Mutating a minibinder against NrdR

The target is the transcriptional repressor NrdR from Anaeromyxobacter sp.

Target sequence: MRCPYCGHLEDRVVDSRETQDGQATRRRRACLSCERRFTTYERIEDVLPQVVKKDGRREAFDRAKIVEGVATACQKRPVSTEQVEALVSAVERQVQELGEREIRTTVIGEAVMQRLRTLDEVAYVRFASVYRAFRDVGEFMTELAGLARKDGEER

Starting binder sequence: GRLEILRRDREEMKRLLEEGQFKKALEKHFEAKRKFGDDDDDEEINDLFDEMEAEFLDQIIAKLRQ

In silico complex, binder last:
Amino acid sequence: MRCPYCGHLEDRVVDSRETQDGQATRRRRACLSCERRFTTYERIEDVLPQVVKKDGRREAFDRAKIVEGVATACQKRPVSTEQVEALVSAVERQVQELGEREIRTTVIGEAVMQRLRTLDEVAYVRFASVYRAFRDVGEFMTELAGLARKDGEER
Amino acid sequence: GRLEILRRDREEMKRLLEEGQFKKALEKHFEAKRKFGDDDDDEEINDLFDEMEAEFLDQIIAKLRQ
């Protein structure tokens, strides 16, 4: 840890204790160069990133909105509530593992679509049509043709 | 009524798929979606449309793979 007094990068921990709430470890450190002591706090980084919308606005990550969107796409399909929850939990873990403070909304949409494609192809198309805002028959047909390909064959 | 129109649209989309007219079937689907797909006032129409859409998309994907 960089010493706040002399800038040296090496230190030793002389004491460690949990904070009263158990949310962090308080460490007392001694600089190996100047011998001055300083305190650091170590806590689990516990944040789903903020979502950057297309217009540049930032919003909190909202699991419930993602669940609702996926569930809507799965209407009348053989997909259980448990499968929907598992899919969204996997998207959350993927996003958390990126370690970013902010992500674009497209990262979430693509993560959902990747998983929906293997779960239920109709739900995938429904979700993609809303997420990508399909405007015409040609865009739909292109997406459907992409799903129909198995071995890299041409259309 | 509107239910009868929607059921007739469903049968036409099925016919177009059986004939291999995929683009026309999809165009018919879009017309039905504009007419019935976001009618918040009629749960029966919304439910029937969701069922028809799911069925149609499943069928057209299967036909395109043949």

All structures and binding effects described here are computed estimates, and only experiments could confirm them.

1. Can you determine whether predicted binding rises after R65I? No, it falls sharply. At the end of helix 3, the binder's Arg65 forms a salt bridge with the target's Glu121, hydrogen bonds to the backbone of Leu147 and rests against Ala148. With isoleucine there, the binder has no reliable placement on the target. A short, branched hydrocarbon can make neither polar interaction, which probably explains the loss. The starting design remains the parent sequence.

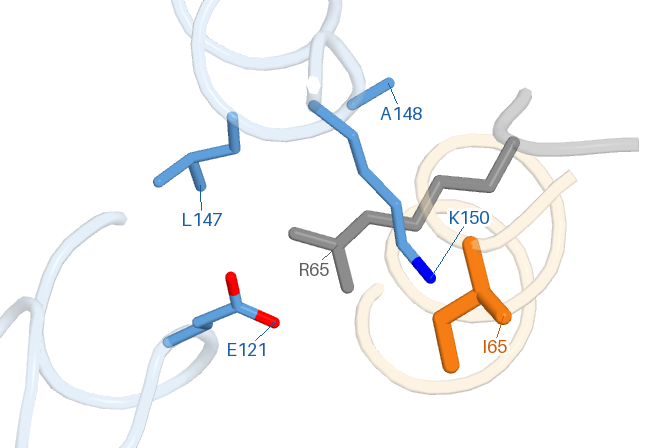
R65I, laid onto the earlier design's pose near the target's Glu121, Leu147 and Ala148, with the old side chain gray, the new one orange and target residues blue. Each close-up shows one of several predicted models, with close polar atoms joined by dashes; the text counts only contacts that most of the models share.

2. True or false: F30A is predicted to boost the binder's affinity for the target? False; expected affinity drops steeply. Phe30, on the binder's helix 2, lies against the target's Asp136 and Phe140, whereas the alanine variant yields no trustworthy complex. Trimming an aromatic ring to a methyl group removes most of the side chain's surface, so the likely cause is a gap where close packing used to be. The mutation is dropped.

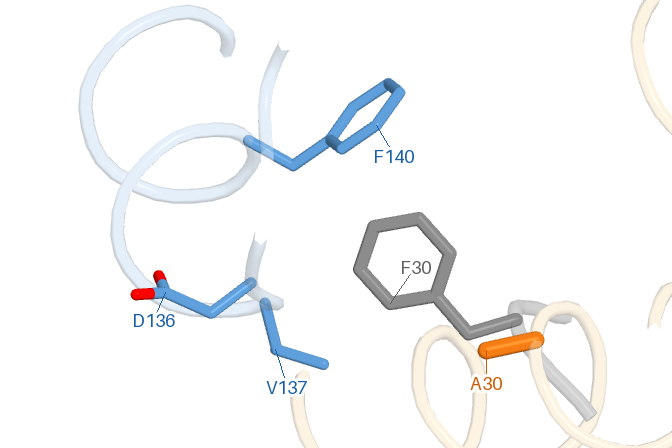
F30A, laid onto the earlier design's pose beside the target's Asp136, Val137 and Phe140.

3. Does modelled binding survive E27N+A54G+L64F intact? No, it weakens greatly. In the parent sequence, Glu27 on helix 2 touches the target's Val137. On helix 3, Ala54 only grazes the target's Gln75 to Arg77 loop, Val122 and Arg126, while Leu64 meets Leu144. The variant's position on the target is uncertain. Glycine may loosen the helix, or phenylalanine may crowd Leu144, but this step cannot separate the mutations, and none is kept.

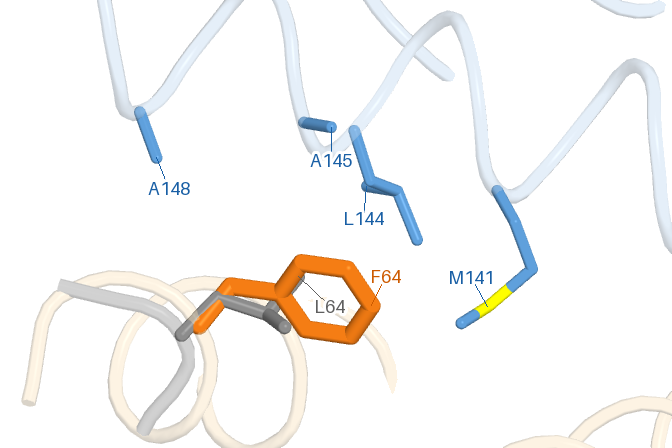
L64F with the target's Met141, Leu144, Ala145 and Ala148.

4. Would swapping the parent sequence for the R65Y variant improve predicted binding? No, it is a large setback. The binder's Arg65 links to the target's Glu121, Leu147 and Ala148 give way to a complex that cannot be modelled with confidence. Tyrosine is large and can donate a hydrogen bond, yet it fares badly just as isoleucine does. This suggests that the site depends on arginine's positive charge and flexible reach, so Arg65 stays.

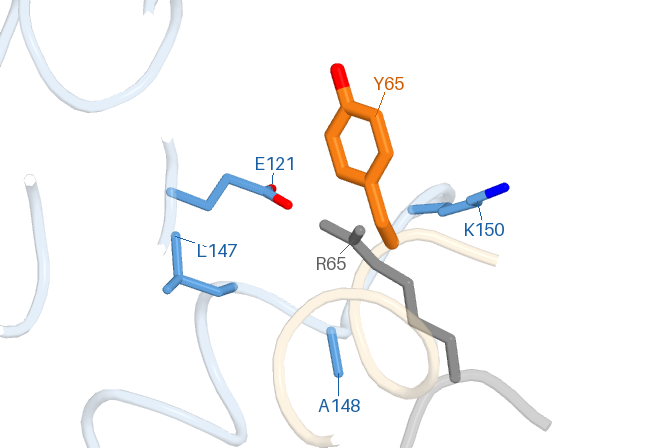
R65Y, laid onto the earlier design's pose near the target's Glu121, Leu147 and Ala148.

5. Does computed binding rise after D47A+I60F+L64K? No, it falls a long way. All these positions lie on the binder's helix 3, where Asp47 pairs with the target's Lys76, and Ile60 and Leu64 both press on Leu144. No dependable binding arrangement emerges for the variant. It removes a salt bridge and puts both a bulky ring and a charge beside a hydrophobic residue. Any of these could be responsible, and the parent sequence is unchanged.

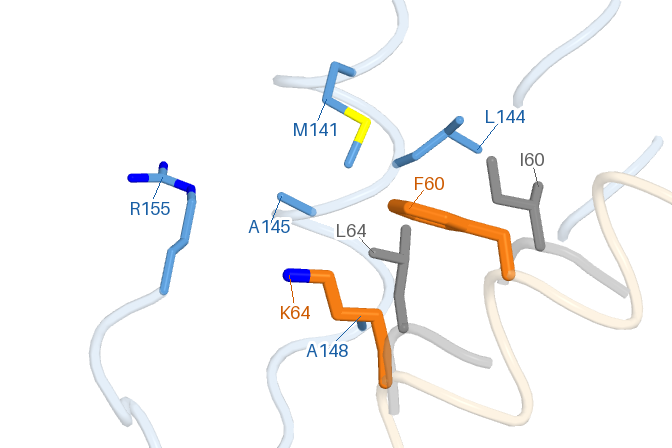
L64K and I60F, laid onto the earlier design's pose by the target's Met141, Leu144, Ala145 and Ala148.

6. True or false: F22Y+E53Q+R65N would raise the binder's expected affinity? False; the predicted affinity is far lower. Phe22 on the binder's helix 2 only brushes the target's Met141, but Glu53 and Arg65 on helix 3 form salt bridges with Arg126 and Glu121. Neutral amides cannot preserve those charge pairs, and the variant finds no convincing placement. Given the earlier results at position 65, losing arginine may be enough, though the other mutations could contribute. The set is discarded.

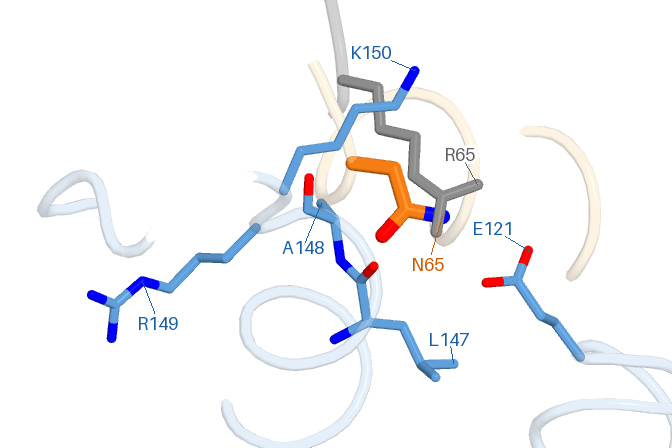
R65N, laid onto the earlier design's pose near the target's Glu121, Leu147 and Ala148.

7. Does predicted binding survive D58Q intact? Yes, and it improves. Asp58 on the binder's helix 3 forms a salt bridge with the target's Arg77 and touches Val122; glutamine instead hydrogen bonds to Arg77. Elsewhere, the binder's Phe22 settles against Met141 and its Leu57 reaches Phe140. A side chain longer by one carbon may meet Arg77 more comfortably and let the hydrophobic surfaces close together. The D58Q variant becomes the parent sequence.

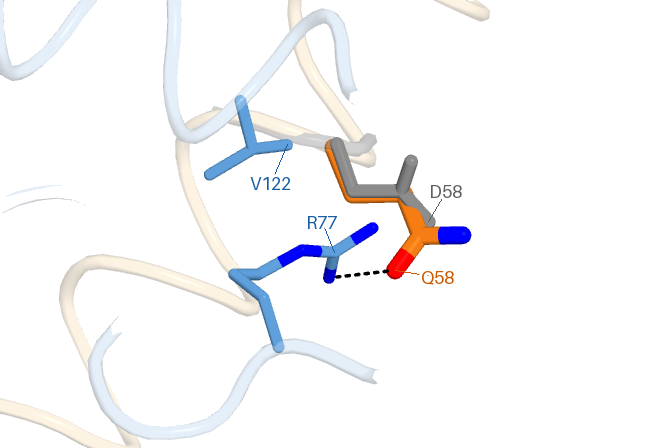
D58Q with the target's Arg77 and Val122.

8. Would replacing the parent sequence with the I60E variant give a better modelled hit? No, it is a setback. Glutamate on helix 3 still touches the target's Leu144, as Ile60 does, but the contacts of helix 2 shift. The binder's Phe22 and Leu26 lose Met141, and its Phe30 leaves Phe140 for Phe134 and Arg135, while its Arg34 gains a hydrogen bond to the Arg135 backbone. A carboxylate is costly to shield from water and plausibly unsettles this hydrophobic patch. Ile60 is retained.

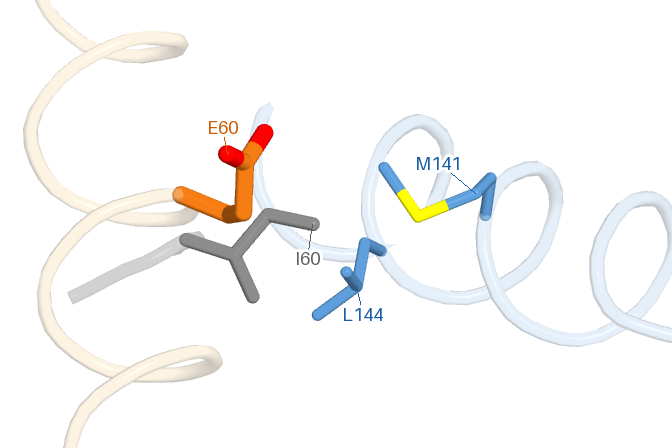
I60E with the target's Met141 and Leu144.

9. Can you tell whether computed binding rises after D50Y? Yes, it rises. Asp50 on the binder's helix 3 has a backbone hydrogen bond with the target's Arg126. Tyrosine keeps that bond and also lies against Thr72 and Gln75, where a helix of the target gives way to a loop. The ring's added surface seems to outweigh the contacts lost between the binder's Phe22 and Met141 and between its Phe30 and Val137. D50Y joins the parent sequence.

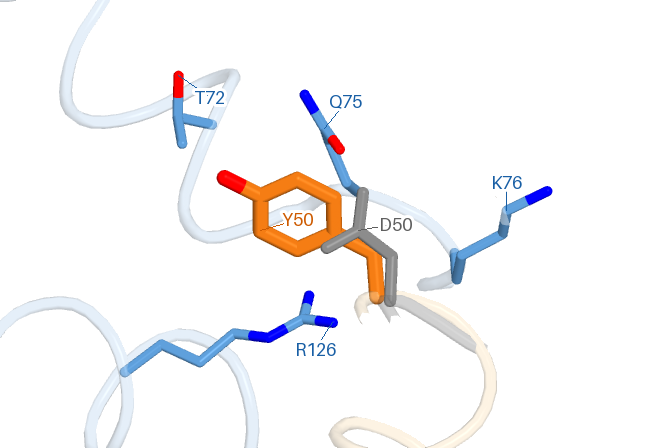
D50Y with the target's Thr72, Gln75, Lys76 and Arg126.

10. True or false: E27M boosts predicted affinity for the target? False; it stays about level. Glutamate and methionine at this helix 2 position both touch the target's Val137, and the binder's Arg65 picks up a contact with Asp151. A hydrophobic side chain might seem the better partner for valine, but the carbon stem of glutamate apparently serves as well. The parent sequence keeps Glu27.

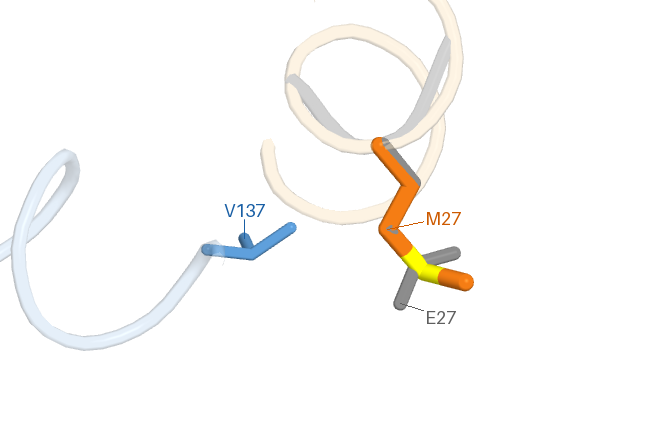
E27M beside the target's Val137.

11. Does expected binding come through K23N intact? Yes, it is essentially unchanged. Lys23 on the binder's helix 2 makes only glancing contact with the target's Val137, and asparagine sits against it more firmly. The closer contact brings no clear benefit, which suggests a peripheral position where the positive charge matters little. The mutation is not carried forward.

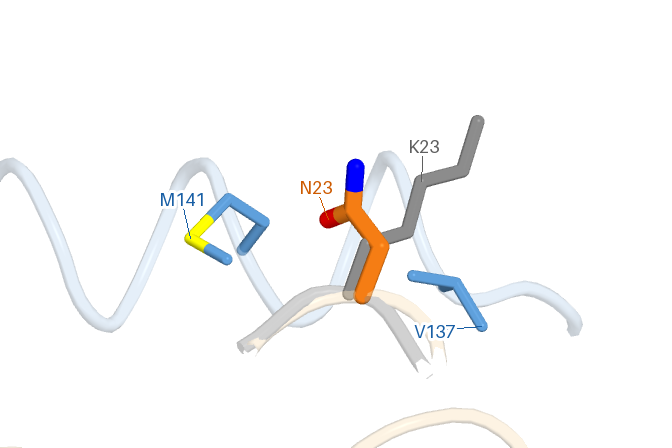
K23N with the target's Val137 and Met141.

12. Would trading the parent sequence for the F30M+A54S+Q58E variant improve the computed interaction? Yes, it is an improvement. On the binder's helix 2, Phe30 by now rests on the target's Arg135, whereas flexible methionine fits against Asp136, Val137 and Phe140. On helix 3, the light touch of Ala54 gives way to hydrogen bonds from serine to the Lys76 backbone and to Arg77. Glu58 turns glutamine's hydrogen bond with Arg77 into a salt bridge at the same side-chain length, hinting that reach, more than loss of charge, helped in step 7. No mutation can be credited alone, and all enter the parent sequence.

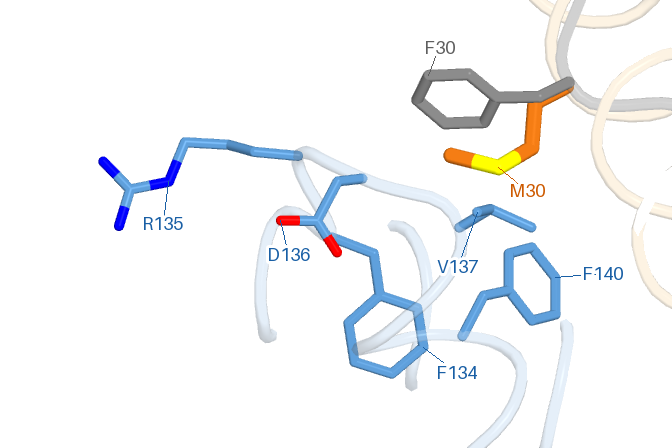
F30M with the target's Arg135, Asp136, Val137 and Phe140.

13. Does modelled binding rise after E27R? No, it stays flat. Arginine on the binder's helix 2 touches the target's Val137 just as Glu27 does. Negative, neutral and positive side chains have now performed alike here, so the contact probably relies on the carbon stem they share. Glu27 remains in place.

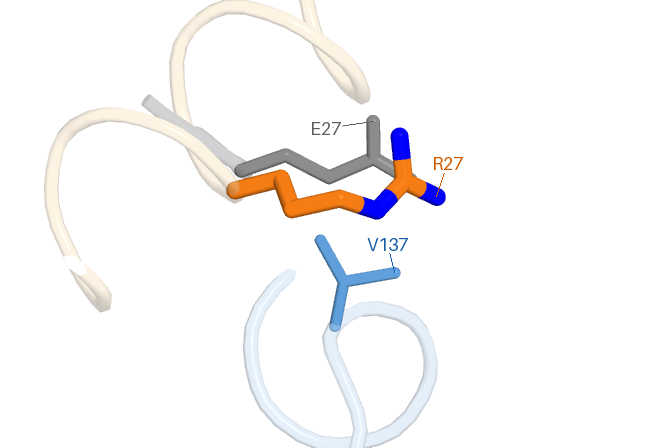
E27R beside the target's Val137.

14. True or false: E51D would increase the binder's computed affinity? False; the estimate holds roughly steady. Glu51 on the binder's helix 3 leans on the target's Lys76, and the shorter aspartate does too, while the binder's Met30 gains a contact with Arg135. Either acid keeps a negative charge near this basic loop, which may be why length makes little difference. The parent sequence stays as it is.

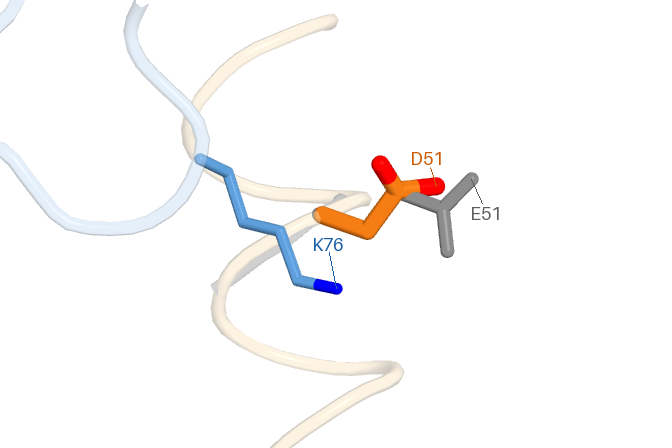
E51D beside the target's Lys76.

15. Does predicted binding withstand K23E+L26Y+Y50H? No, it weakens severely. On the binder's helix 2, Glu23 touches the target's Val137 as Lys23 does. Leu26 nestles among Val137, Phe140, Met141 and Leu144, but tyrosine gives up Met141 and Leu144 and adds Asp136. On helix 3, histidine keeps Tyr50's contact with Gln75 and backbone bond with Arg126, hydrogen bonds to Gln75, and exchanges Thr72 for Lys76. The binder's Glu27 and Met30 also lose Val137 and its His29 loses Phe140, although its Phe56 gains Phe140 and its Ile60 gains Met141. Tyr26 may be too bulky for leucine's niche, but its effect is not isolated. The variant is set aside.

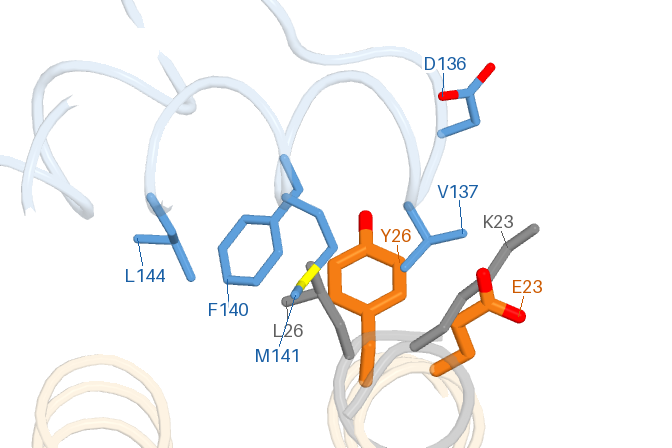
L26Y and K23E with the target's Asp136, Val137, Phe140, Met141 and Leu144.

16. Would the D9A variant be a better predicted hit than the parent sequence? No, it is a lateral change. Position 9 lies on the binder's helix 1, and neither aspartate nor alanine makes a lasting contact with the target. Alanine generally favors helices, but no benefit shows here, so Asp9 stays.

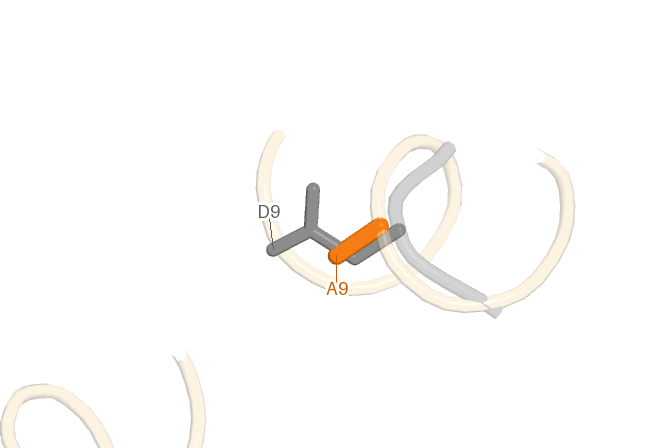
D9A, with no target residue close enough to be drawn.

17. Can you determine whether expected binding rises after H29Y+E51I+E53R? No, it falls heavily. His29 on the binder's helix 2 contacts the target's Phe140, while on helix 3 Glu51 touches Lys76 and Glu53 forms a salt bridge with Arg126. The variant cannot be reliably positioned. Arginine at position 53 would face another positive charge, making repulsion a reasonable suspect, although a larger ring at 29 or the lost acid at 51 could also matter. None is adopted.

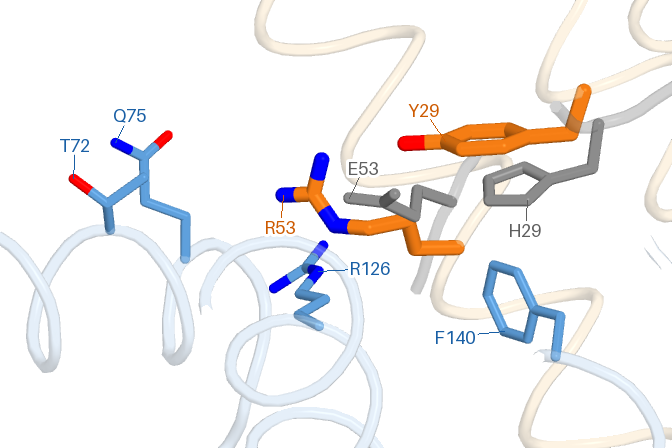
E53R and H29Y, laid onto the earlier design's pose near the target's Arg126 and Phe140.

18. True or false: I61L is modelled to boost affinity? False; predicted affinity is about the same. Ile61 on the binder's helix 3 touches the target's Glu121, Leu144 and Leu147, and leucine keeps the leucine contacts while losing Glu121. The hydrophobic packing appears to be what counts, and either isomer supplies it. The parent sequence retains Ile61.

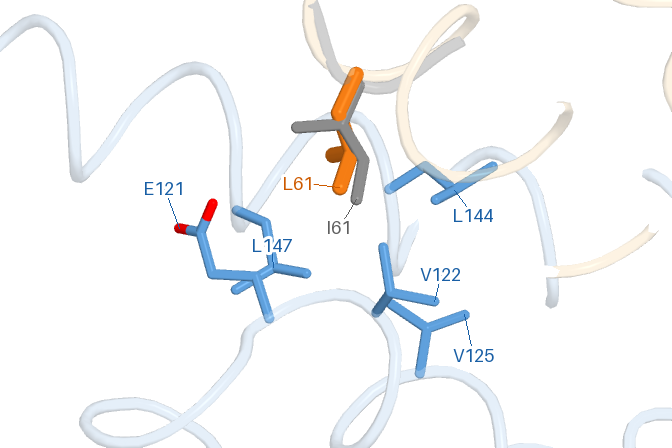
I61L with the target's Glu121, Leu144 and Leu147.

19. Does computed binding survive L64M intact? Yes, with no real change. Leu64, near the end of the binder's helix 3, rests on the target's Leu144, and methionine extends the contact to Ala145. Both are nonpolar and similar in size, which probably makes them interchangeable against this helix. The mutation is not kept.

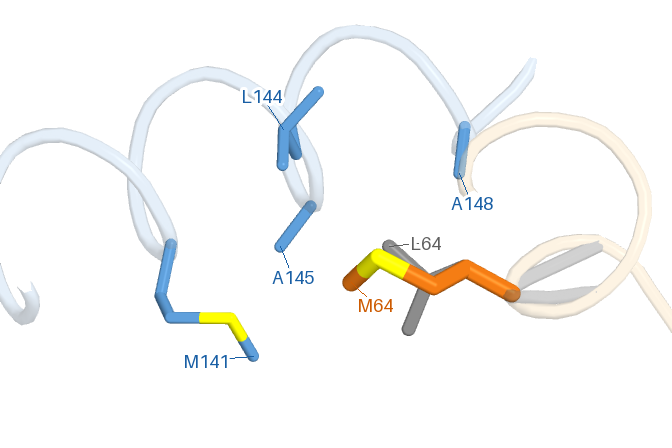
L64M with the target's Met141, Leu144, Ala145 and Ala148.

The best design overall comes from step 12 and differs from the start by F30M+D50Y+A54S+D58E. Its predicted binding is far better than the starting design's, and its interface is modelled with confidence.

Final binder sequence: GRLEILRRDREEMKRLLEEGQFKKALEKHMEAKRKFGDDDDDEEINDLFYEMESEFLEQIIAKLRQ

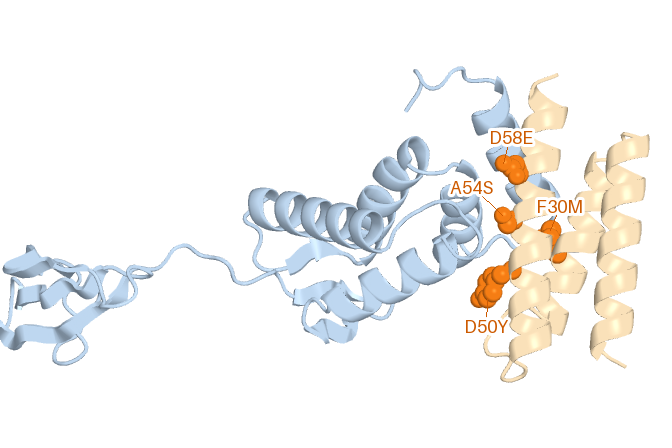
The whole final complex, with the target pale blue, the binder pale orange and the side chains that differ from the start as orange spheres.

Against this target, the predictions favor a hydrophobic center flanked by matched polar groups. The binder's Leu26, Met30, Leu57, Ile60, Ile61 and Leu64 cover the target's Val122, Val125, Val137, Phe140, Met141, Leu144 and Leu147, with the binder's His29 also on Phe140. Medium-sized nonpolar side chains suit this patch, including leucine at 61 and methionine at 64. Alanine at 30 and glutamate at 60 are disfavored. Aromatic rings at 26, 60 and 64 and lysine at 64 are suspect, though they appear only in combinations.

Around that center, the predictions favor arginine at binder position 65 for the target's Glu121 and Leu147 backbone, and tyrosine at 50 against Thr72 and Gln75. The target's basic Lys76, Arg77 and Arg126 are best met by the binder's acids at 47, 51 and 53, serine at 54, and a long polar side chain, glutamate or glutamine, at 58. Binder positions 9, 23 and 27 show some latitude. The changes to avoid, on these predictions, are replacing Arg65, hollowing out or charging the hydrophobic center, and probably stripping away or reversing the negative charges that face the target's basic residues.